How does a small protein get a grip on a surface where exposed aromatic rings sit among acidic and basic side chains? That is the problem at this site on the Escherichia coli 16S rRNA (adenine(1408)-N(1))-methyltransferase. Covering a ring is generally favorable, but taking water away from a neighboring charge is costly unless it gets a partner.

Target sequence: MLILKGTKTVDLSKDELTEIIGQFDRVHIDLGTGDGRNIYKLAINDQNTFYIGIDPVKENLFDISKKIIKKPSKGGLSNVVFVIAAAESLPFELKNIADSISILFPWGTLLEYVIKPNRDILSNVADLAKKEAHFEFVTTYSDSYEEAEIKKRGLPLLSKAYFLSEQYKAELSNSGFRIDDVKELDNEYVKQFNSLWAKRLAFGRKRSFFRVSGHVSKH

Starting minibinder: MLTKEEVKELIKEGLEKIKEKFGDFEVEAIDYFVEPDGVENIRLYFKAKDGKYYVLVVEVVEKDGERKVSYYLDSYENTKEVEIFL

Predicted complex (target, then binder):
């Protein structure tokens, strides 16, 4: 499994990972972690959880990855790792380890896999989790998504009613995700997230964000 | 895509708009980024005389050779919210 140590890509074995996570009460996986700043802030405030940020674009993680390898007095952390992977090819080492999974403010194909559920991709995401693990998906369309183009591509219009629909619930359930709650969030709520991308979305055009949460139900 | 000179001009125009609305102000940060879909953003973070913090958002979209510039004003609680942009 490929991880970052500062700006260097190194291999982490399953056995090494198992030893590390055994020192913590919980494991959280953030898929599409972007710049990693949100899970960094979570990790400062919860030393009993091991945080794993997954993103295919290692360069976006360089600043935060250099920070976490420093001494604790300079912002270093021992309860965070960044994994270089795409959602289409998740590392086998991460199977069945997570107590919780997040996909927050995804873009491009990852957004589309969540809002028009892709069974193969989302089933592989569910396989990262332990039975009854918690999940949280927070989505919105970027400013580039116009209603006419959304309809032409066969993508859904996003609403609380859409995420509560029997069709969306069934598609998520078939992928291993049982919905417990759906909330509509506004820009003010999203400003509390620490990722650069979340803040850029929250400051600007007024938009609705949709939080879908629940638990992983394998099979 | 905006040239460096065009970005500077939009920053200048944005600062003039802030001055017109708020009077004197103190710039806290300036951010420029391009969204994955090509929408260009200039964010002007400032502190107004009232002691409150604001951001002027300048969004630039190019479609079919036409450029649309949109302005949005928002607020934030303190400089820690923008620390990740500096």

All structures and outcomes here are computed, so better and worse refer to predicted interfaces, not measured affinities. Each candidate is made from the best design so far, the incumbent, and compared with it.

## Candidate 1: P36F and D37S

With P36F and D37S, the modelled interface improves greatly. The starting design has no reliable placement on the target, whereas binder loop residue F36 now lies against target W107, E149 and R153, and binder S37 meets target E146. Plausibly the ring supplies surface to bury, while serine spares the loop a negative charge beside a glutamate. Their contributions can't be separated, and both carry forward.

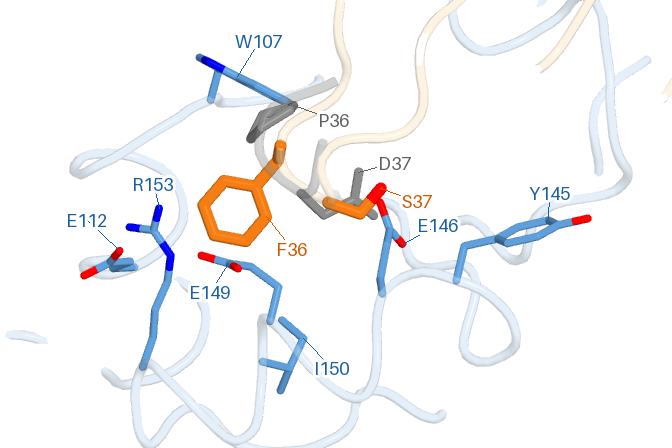
P36F and D37S near target W107, E146, E149 and R153, with old side chains gray, new ones orange and target residues blue. Each close-up shows one of several predicted models, with close polar atoms joined by dashes; some don't hold up in repeat predictions, and the text doesn't count them.

## Candidate 2: R43N and S75T

R43N with S75T ranks about the same, so the incumbent stays. On the binder's second strand, R43 hydrogen-bonds to the backbone of target R200 and rests against R200 and F203; asparagine only grazes F203. Binder position 75 is marginal with either side chain. The arginine looks dispensable, although new contacts, such as binder E59 with target Y145, may compensate.

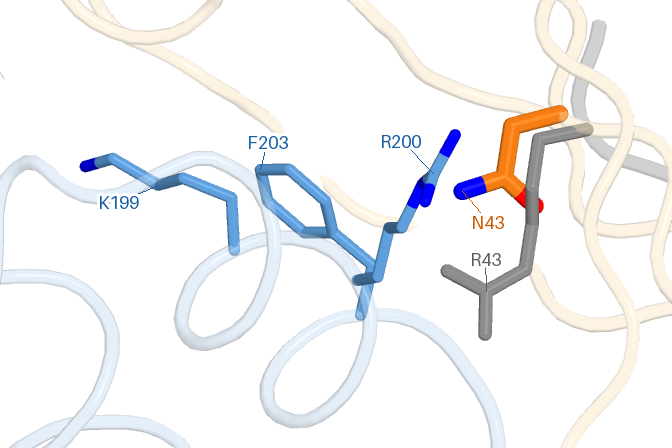
R43N beside target K199, R200 and F203.

## Candidate 3: F33E and E35M

Combining F33E and E35M makes predicted affinity far lower. On the binder's first strand, F33 covers target W197 and R200, and E35 forms salt bridges with target R205 and R207, despite the like charge of target E146 nearby. The replacements hardly reach these partners, and the binder shifts. Lost aromatic packing, lost charge pairing or both could be responsible.

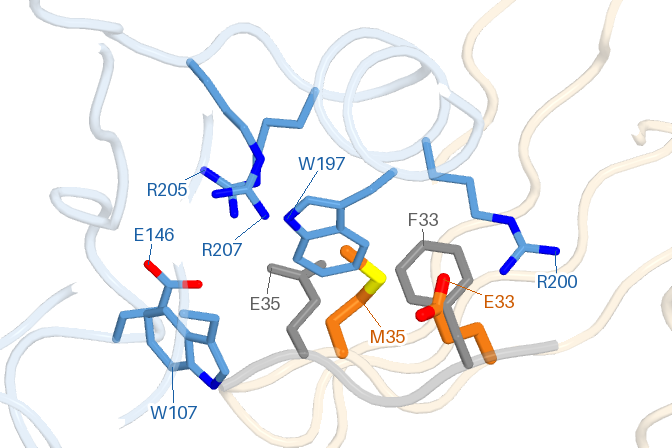
F33E and E35M with target W197, R200, R205 and R207.

## Candidate 4: R43K and E77K

R43K plus E77K ranks far worse, leaving no dependable binding mode. Lysine keeps the charge of binder R43 but lacks its flat, hydrogen-bonding guanidinium group. Binder loop residue E77 has no stable target contact to lose, though reversing its charge might disfavor approach to a basic patch. The contacts alone don't explain so large a drop.

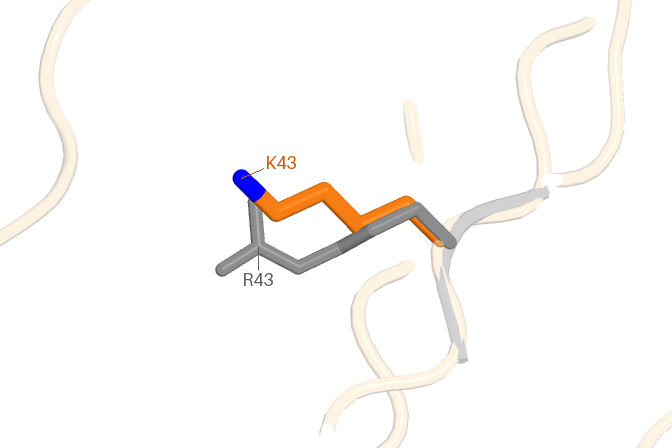
Close-up of R43K on the binder.

## Candidate 5: E35Q and R43Y

The design carrying E35Q and R43Y is predicted to bind far worse. Binder Y43 preserves arginine's contacts with target R200 and F203 and adds a hydrogen bond to the target G204 backbone. Binder Q35, however, loses the salt bridges to target R205 and R207, and the binder moves. Since glutamine is nearly glutamate's shape, I suspect the missing charge, though the tyrosine may contribute.

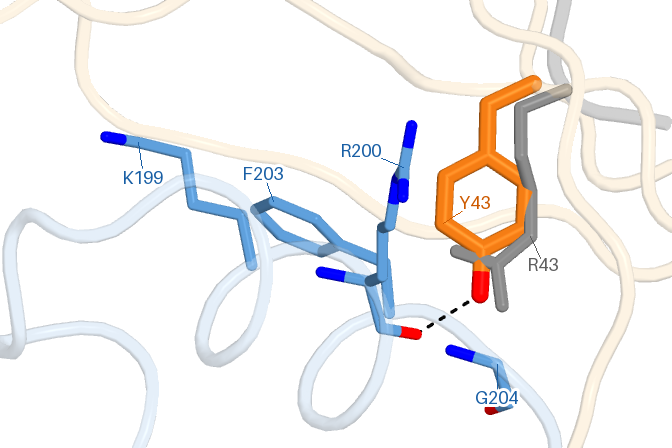
R43Y alongside target R200, F203 and G204.

## Candidate 6: R43Q and I84K

After R43Q and I84K, the modelled interface deteriorates sharply, and the binder can't be placed with confidence. In the incumbent, R43 meets target R200 and F203, while I84, on the binder's second helix, sits against target R37 and L196. Lysine seems a poor match for an arginine and a leucine, but this pair doesn't isolate its effect.

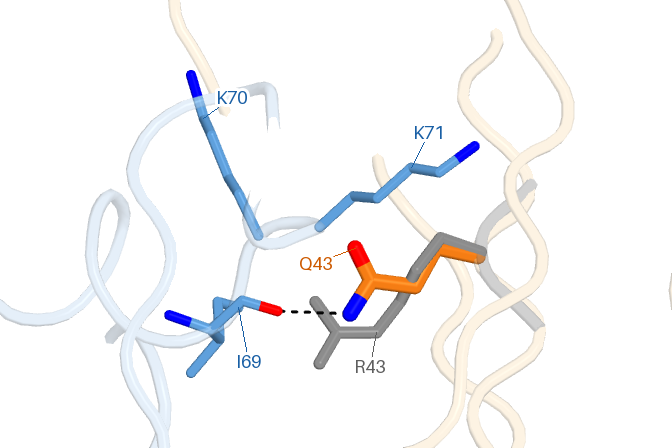
R43Q with target I69, K70 and K71.

## Candidate 7: R43M and V57M

R43M together with V57M ranks worse. Binder M43 still lies against target R200 and F203 but cannot donate arginine's hydrogen bond. M57, on the binder's third strand, keeps valine's partners, target F203 and G204. Nearby, binder E59 loses its packing and hydrogen bond with target R205, so the methionines may be disturbing the fit of the sheet.

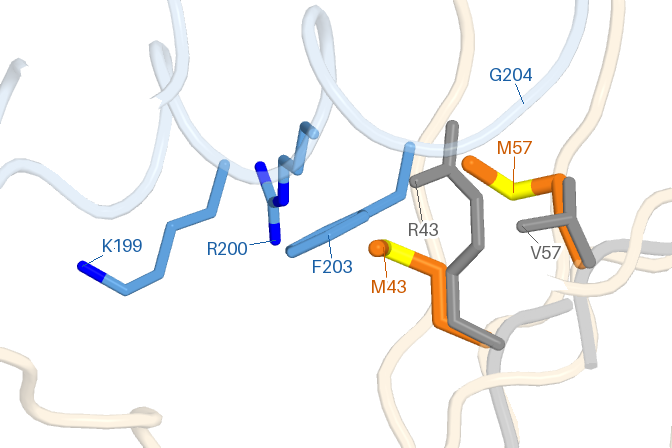
R43M and V57M next to target R200, F203 and G204.

## Candidate 8: F33W and I84K

F33W and I84K leave predicted affinity essentially unchanged, and neither is kept. Binder W33 covers target W197 and R200 as phenylalanine does. Binder K84 gives up target R37 and L196, while binder E81 gains a salt bridge to R37. Lysine at 84 is therefore tolerable here, which argues against blaming it alone for candidate 6.

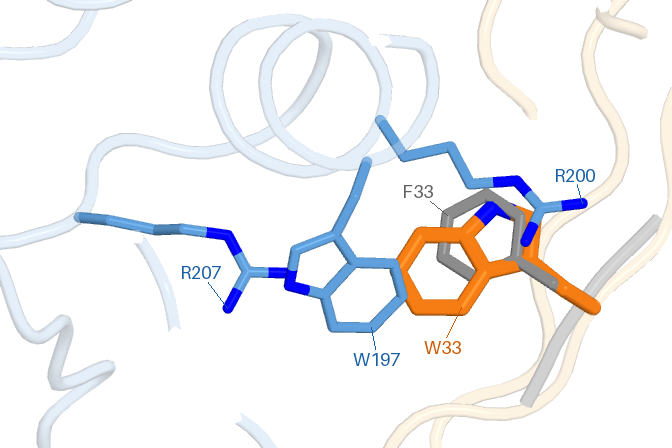
F33W with target W197, R200 and R207.

## Candidate 9: S70M and D74F

With S70M and D74F, predicted affinity is lower. Both sit on the binder's fourth strand. M70 gains contact with target Y145, and F74 lies against target F203 and G204, but the aspartate's salt bridge to target K191 disappears. Binder V57 also loses target F203 and G204, suggesting that the new ring displaces existing packing while sacrificing a charge pair.

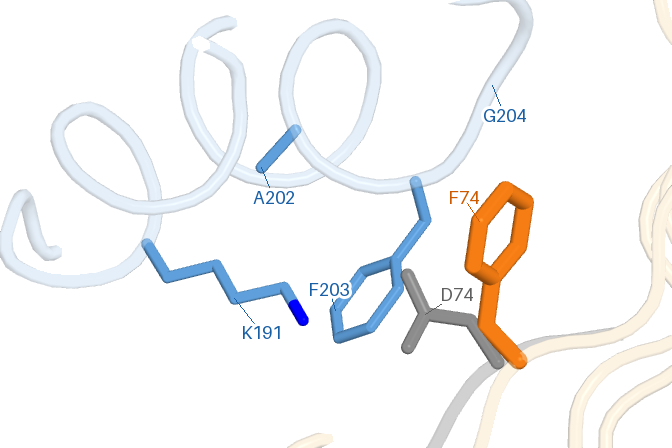
D74F near target K191, F203 and G204.

## Candidate 10: E35I and S37W

E35I paired with S37W is predicted to bind worse. Binder W37 spreads across target L111, E146, E149, I150, R153 and L155, and binder I35 finds target W197 and L201. The salt bridges to target R205 and R207 are gone, though, and binder F33 comes off target W197. The added packing apparently fails to repay these losses.

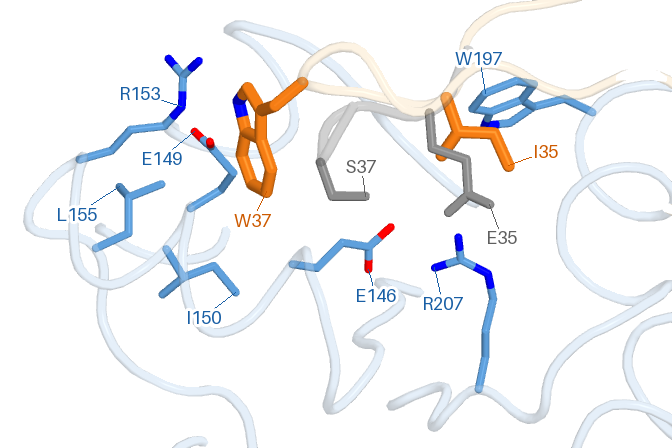
E35I and S37W among target E146, E149, R153, W197 and R207.

## Candidate 11: F33E and E35W

F33E with E35W ranks far worse, with no trustworthy docked arrangement. As in candidate 3, the binder surrenders its ring over target W197 and its carboxylate beside target R205 and R207. A large aromatic at binder position 35 offers no rescue.

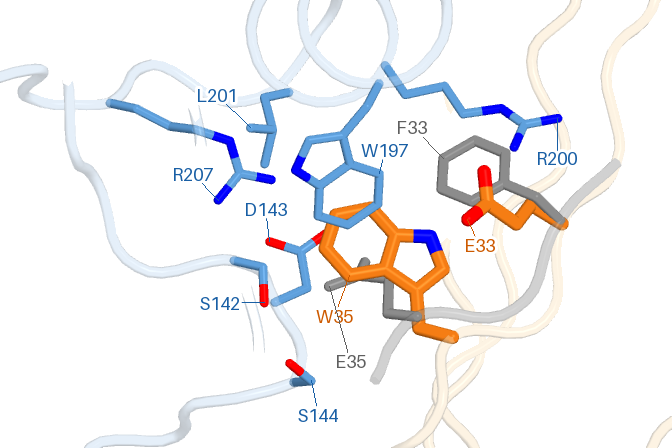
F33E and E35W with target W197, R200, L201 and R207.

## Candidate 12: Y45F and L56R

On making Y45F and L56R, the modelled interface improves slightly, and this becomes the incumbent. Position 45, on the binder's second strand, contacts target F203 with or without its hydroxyl. Position 56, on the third, has no persistent target contact either way, and binder V57 slips off F203. Phenylalanine may suit its nonpolar neighbor better, but the contacts don't really explain the gain.

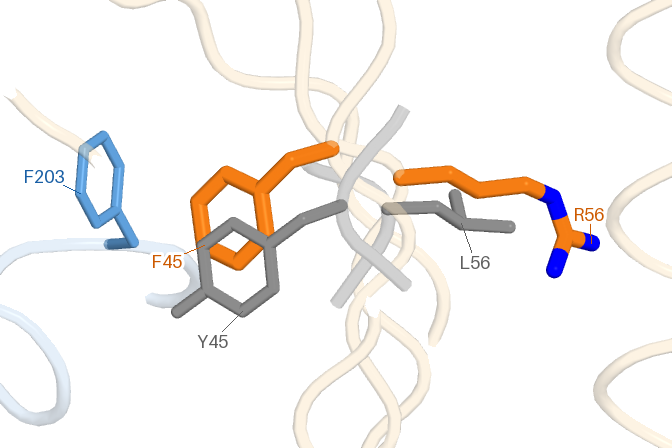
Y45F and L56R, shown with target F203.

## Candidate 13: R43D and V57Y

R43D and V57Y give far lower predicted affinity and no credible pose. The incumbent's R43 hydrogen-bonds to the backbone of target R200 and F203, and its V57 sits against target G204. Aspartate could be repelled by backbone carbonyls, and tyrosine may be too bulky for valine's place; either remains an inference.

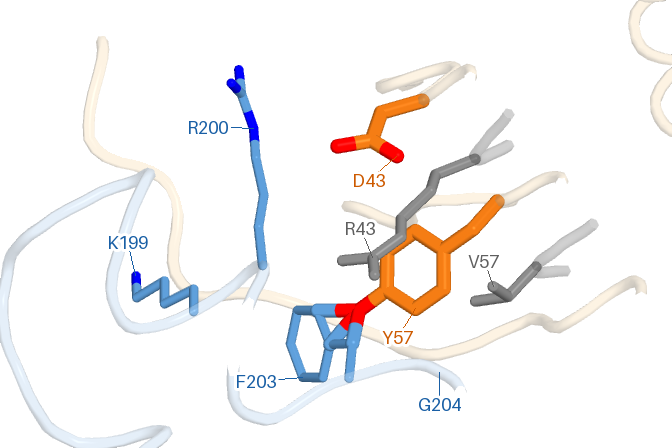
R43D and V57Y beside target R200, F203 and G204.

## Candidate 14: F36I and S37Y

F36I plus S37Y ranks about level with the incumbent, which stays. Binder position 36 keeps target W107 and trades G108 for W197. Binder Y37 hydrogen-bonds to target E112 and lies along E146, E149 and R153, where serine meets Y145 and E146. Binder E59 loses its hydrogen bond to target R205, so gains and losses may cancel.

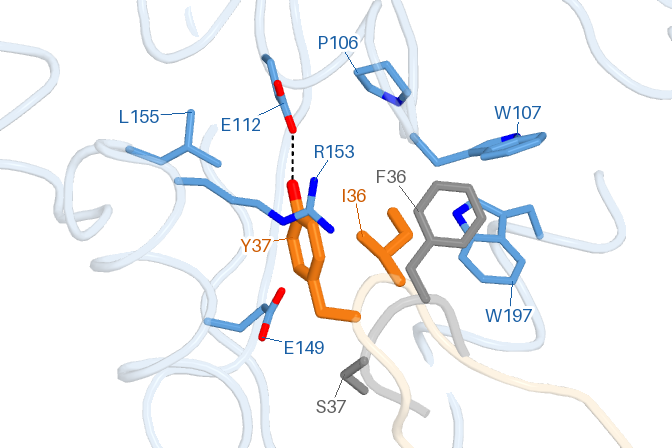
F36I and S37Y with target W107, E112, E149, R153 and W197.

## Candidate 15: F36Y and R43N

The combination of F36Y and R43N is predicted to bind slightly better, and both changes are kept. The incumbent's F36 touches target W107 and G108. Tyrosine retains these, extends to target L111, E112, R153 and L155, and hydrogen-bonds to E112 and R153. Binder N43 gives up arginine's hold on target R200 and F203. Given the level result with R43N in candidate 2, the tyrosine is a plausible source of the gain, but it is never tested alone.

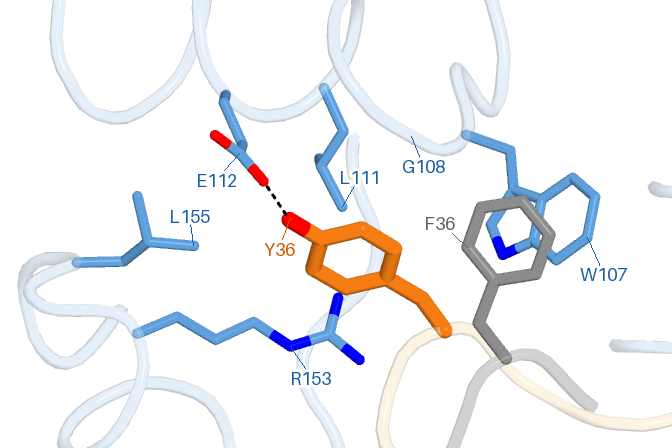
F36Y among target W107, G108, L111, E112, R153 and L155.

## What this target wants

The best design overall is candidate 15, which differs from the start by P36Y, D37S, R43N, Y45F and L56R. It ranks far better than the start, with moderate confidence in its predicted interface.

Final sequence: MLTKEEVKELIKEGLEKIKEKFGDFEVEAIDYFVEYSGVENINLFFKAKDGKYYVRVVEVVEKDGERKVSYYLDSYENTKEVEIFL

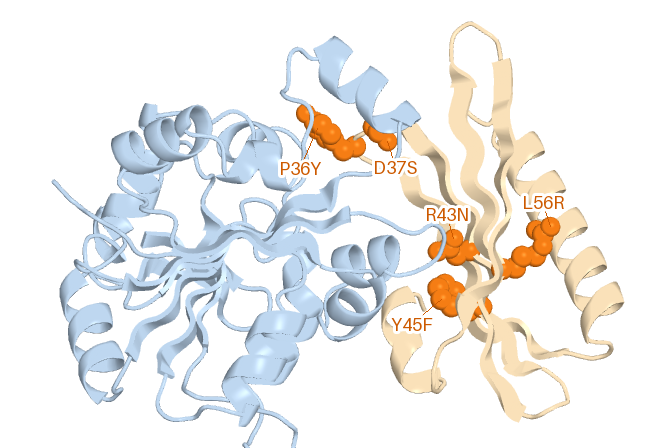
The whole final complex, with the target pale blue, the binder pale orange and side chains that differ from the start as orange spheres.

The predictions favor a ring or other hydrophobic side chain at binder position 36 against target W107, with tyrosine also able to reach target E112 and R153. Next door, a neutral polar residue such as S37 suits target E146. They also favor an aromatic at binder 33 over target W197 and R200, and nonpolar packing from binder F45, V55 and V57 around target F203. Binder I84 and F85 cover target L196, though that patch appears more forgiving.

Around this packing, the favored designs pair acids with the target's bases: binder E35 with R205 and R207, E59 with R205, D31 with R200, and D74 with K191. Every candidate replacing E35 or D74 ranks worse, always alongside a second change. Binder 43 needs no direct contact, yet asparagine is the only replacement tried there that appears without a drop. The predictions argue against an acid at 33, extra bulk at 57, and trading salt bridges for more hydrophobic contact.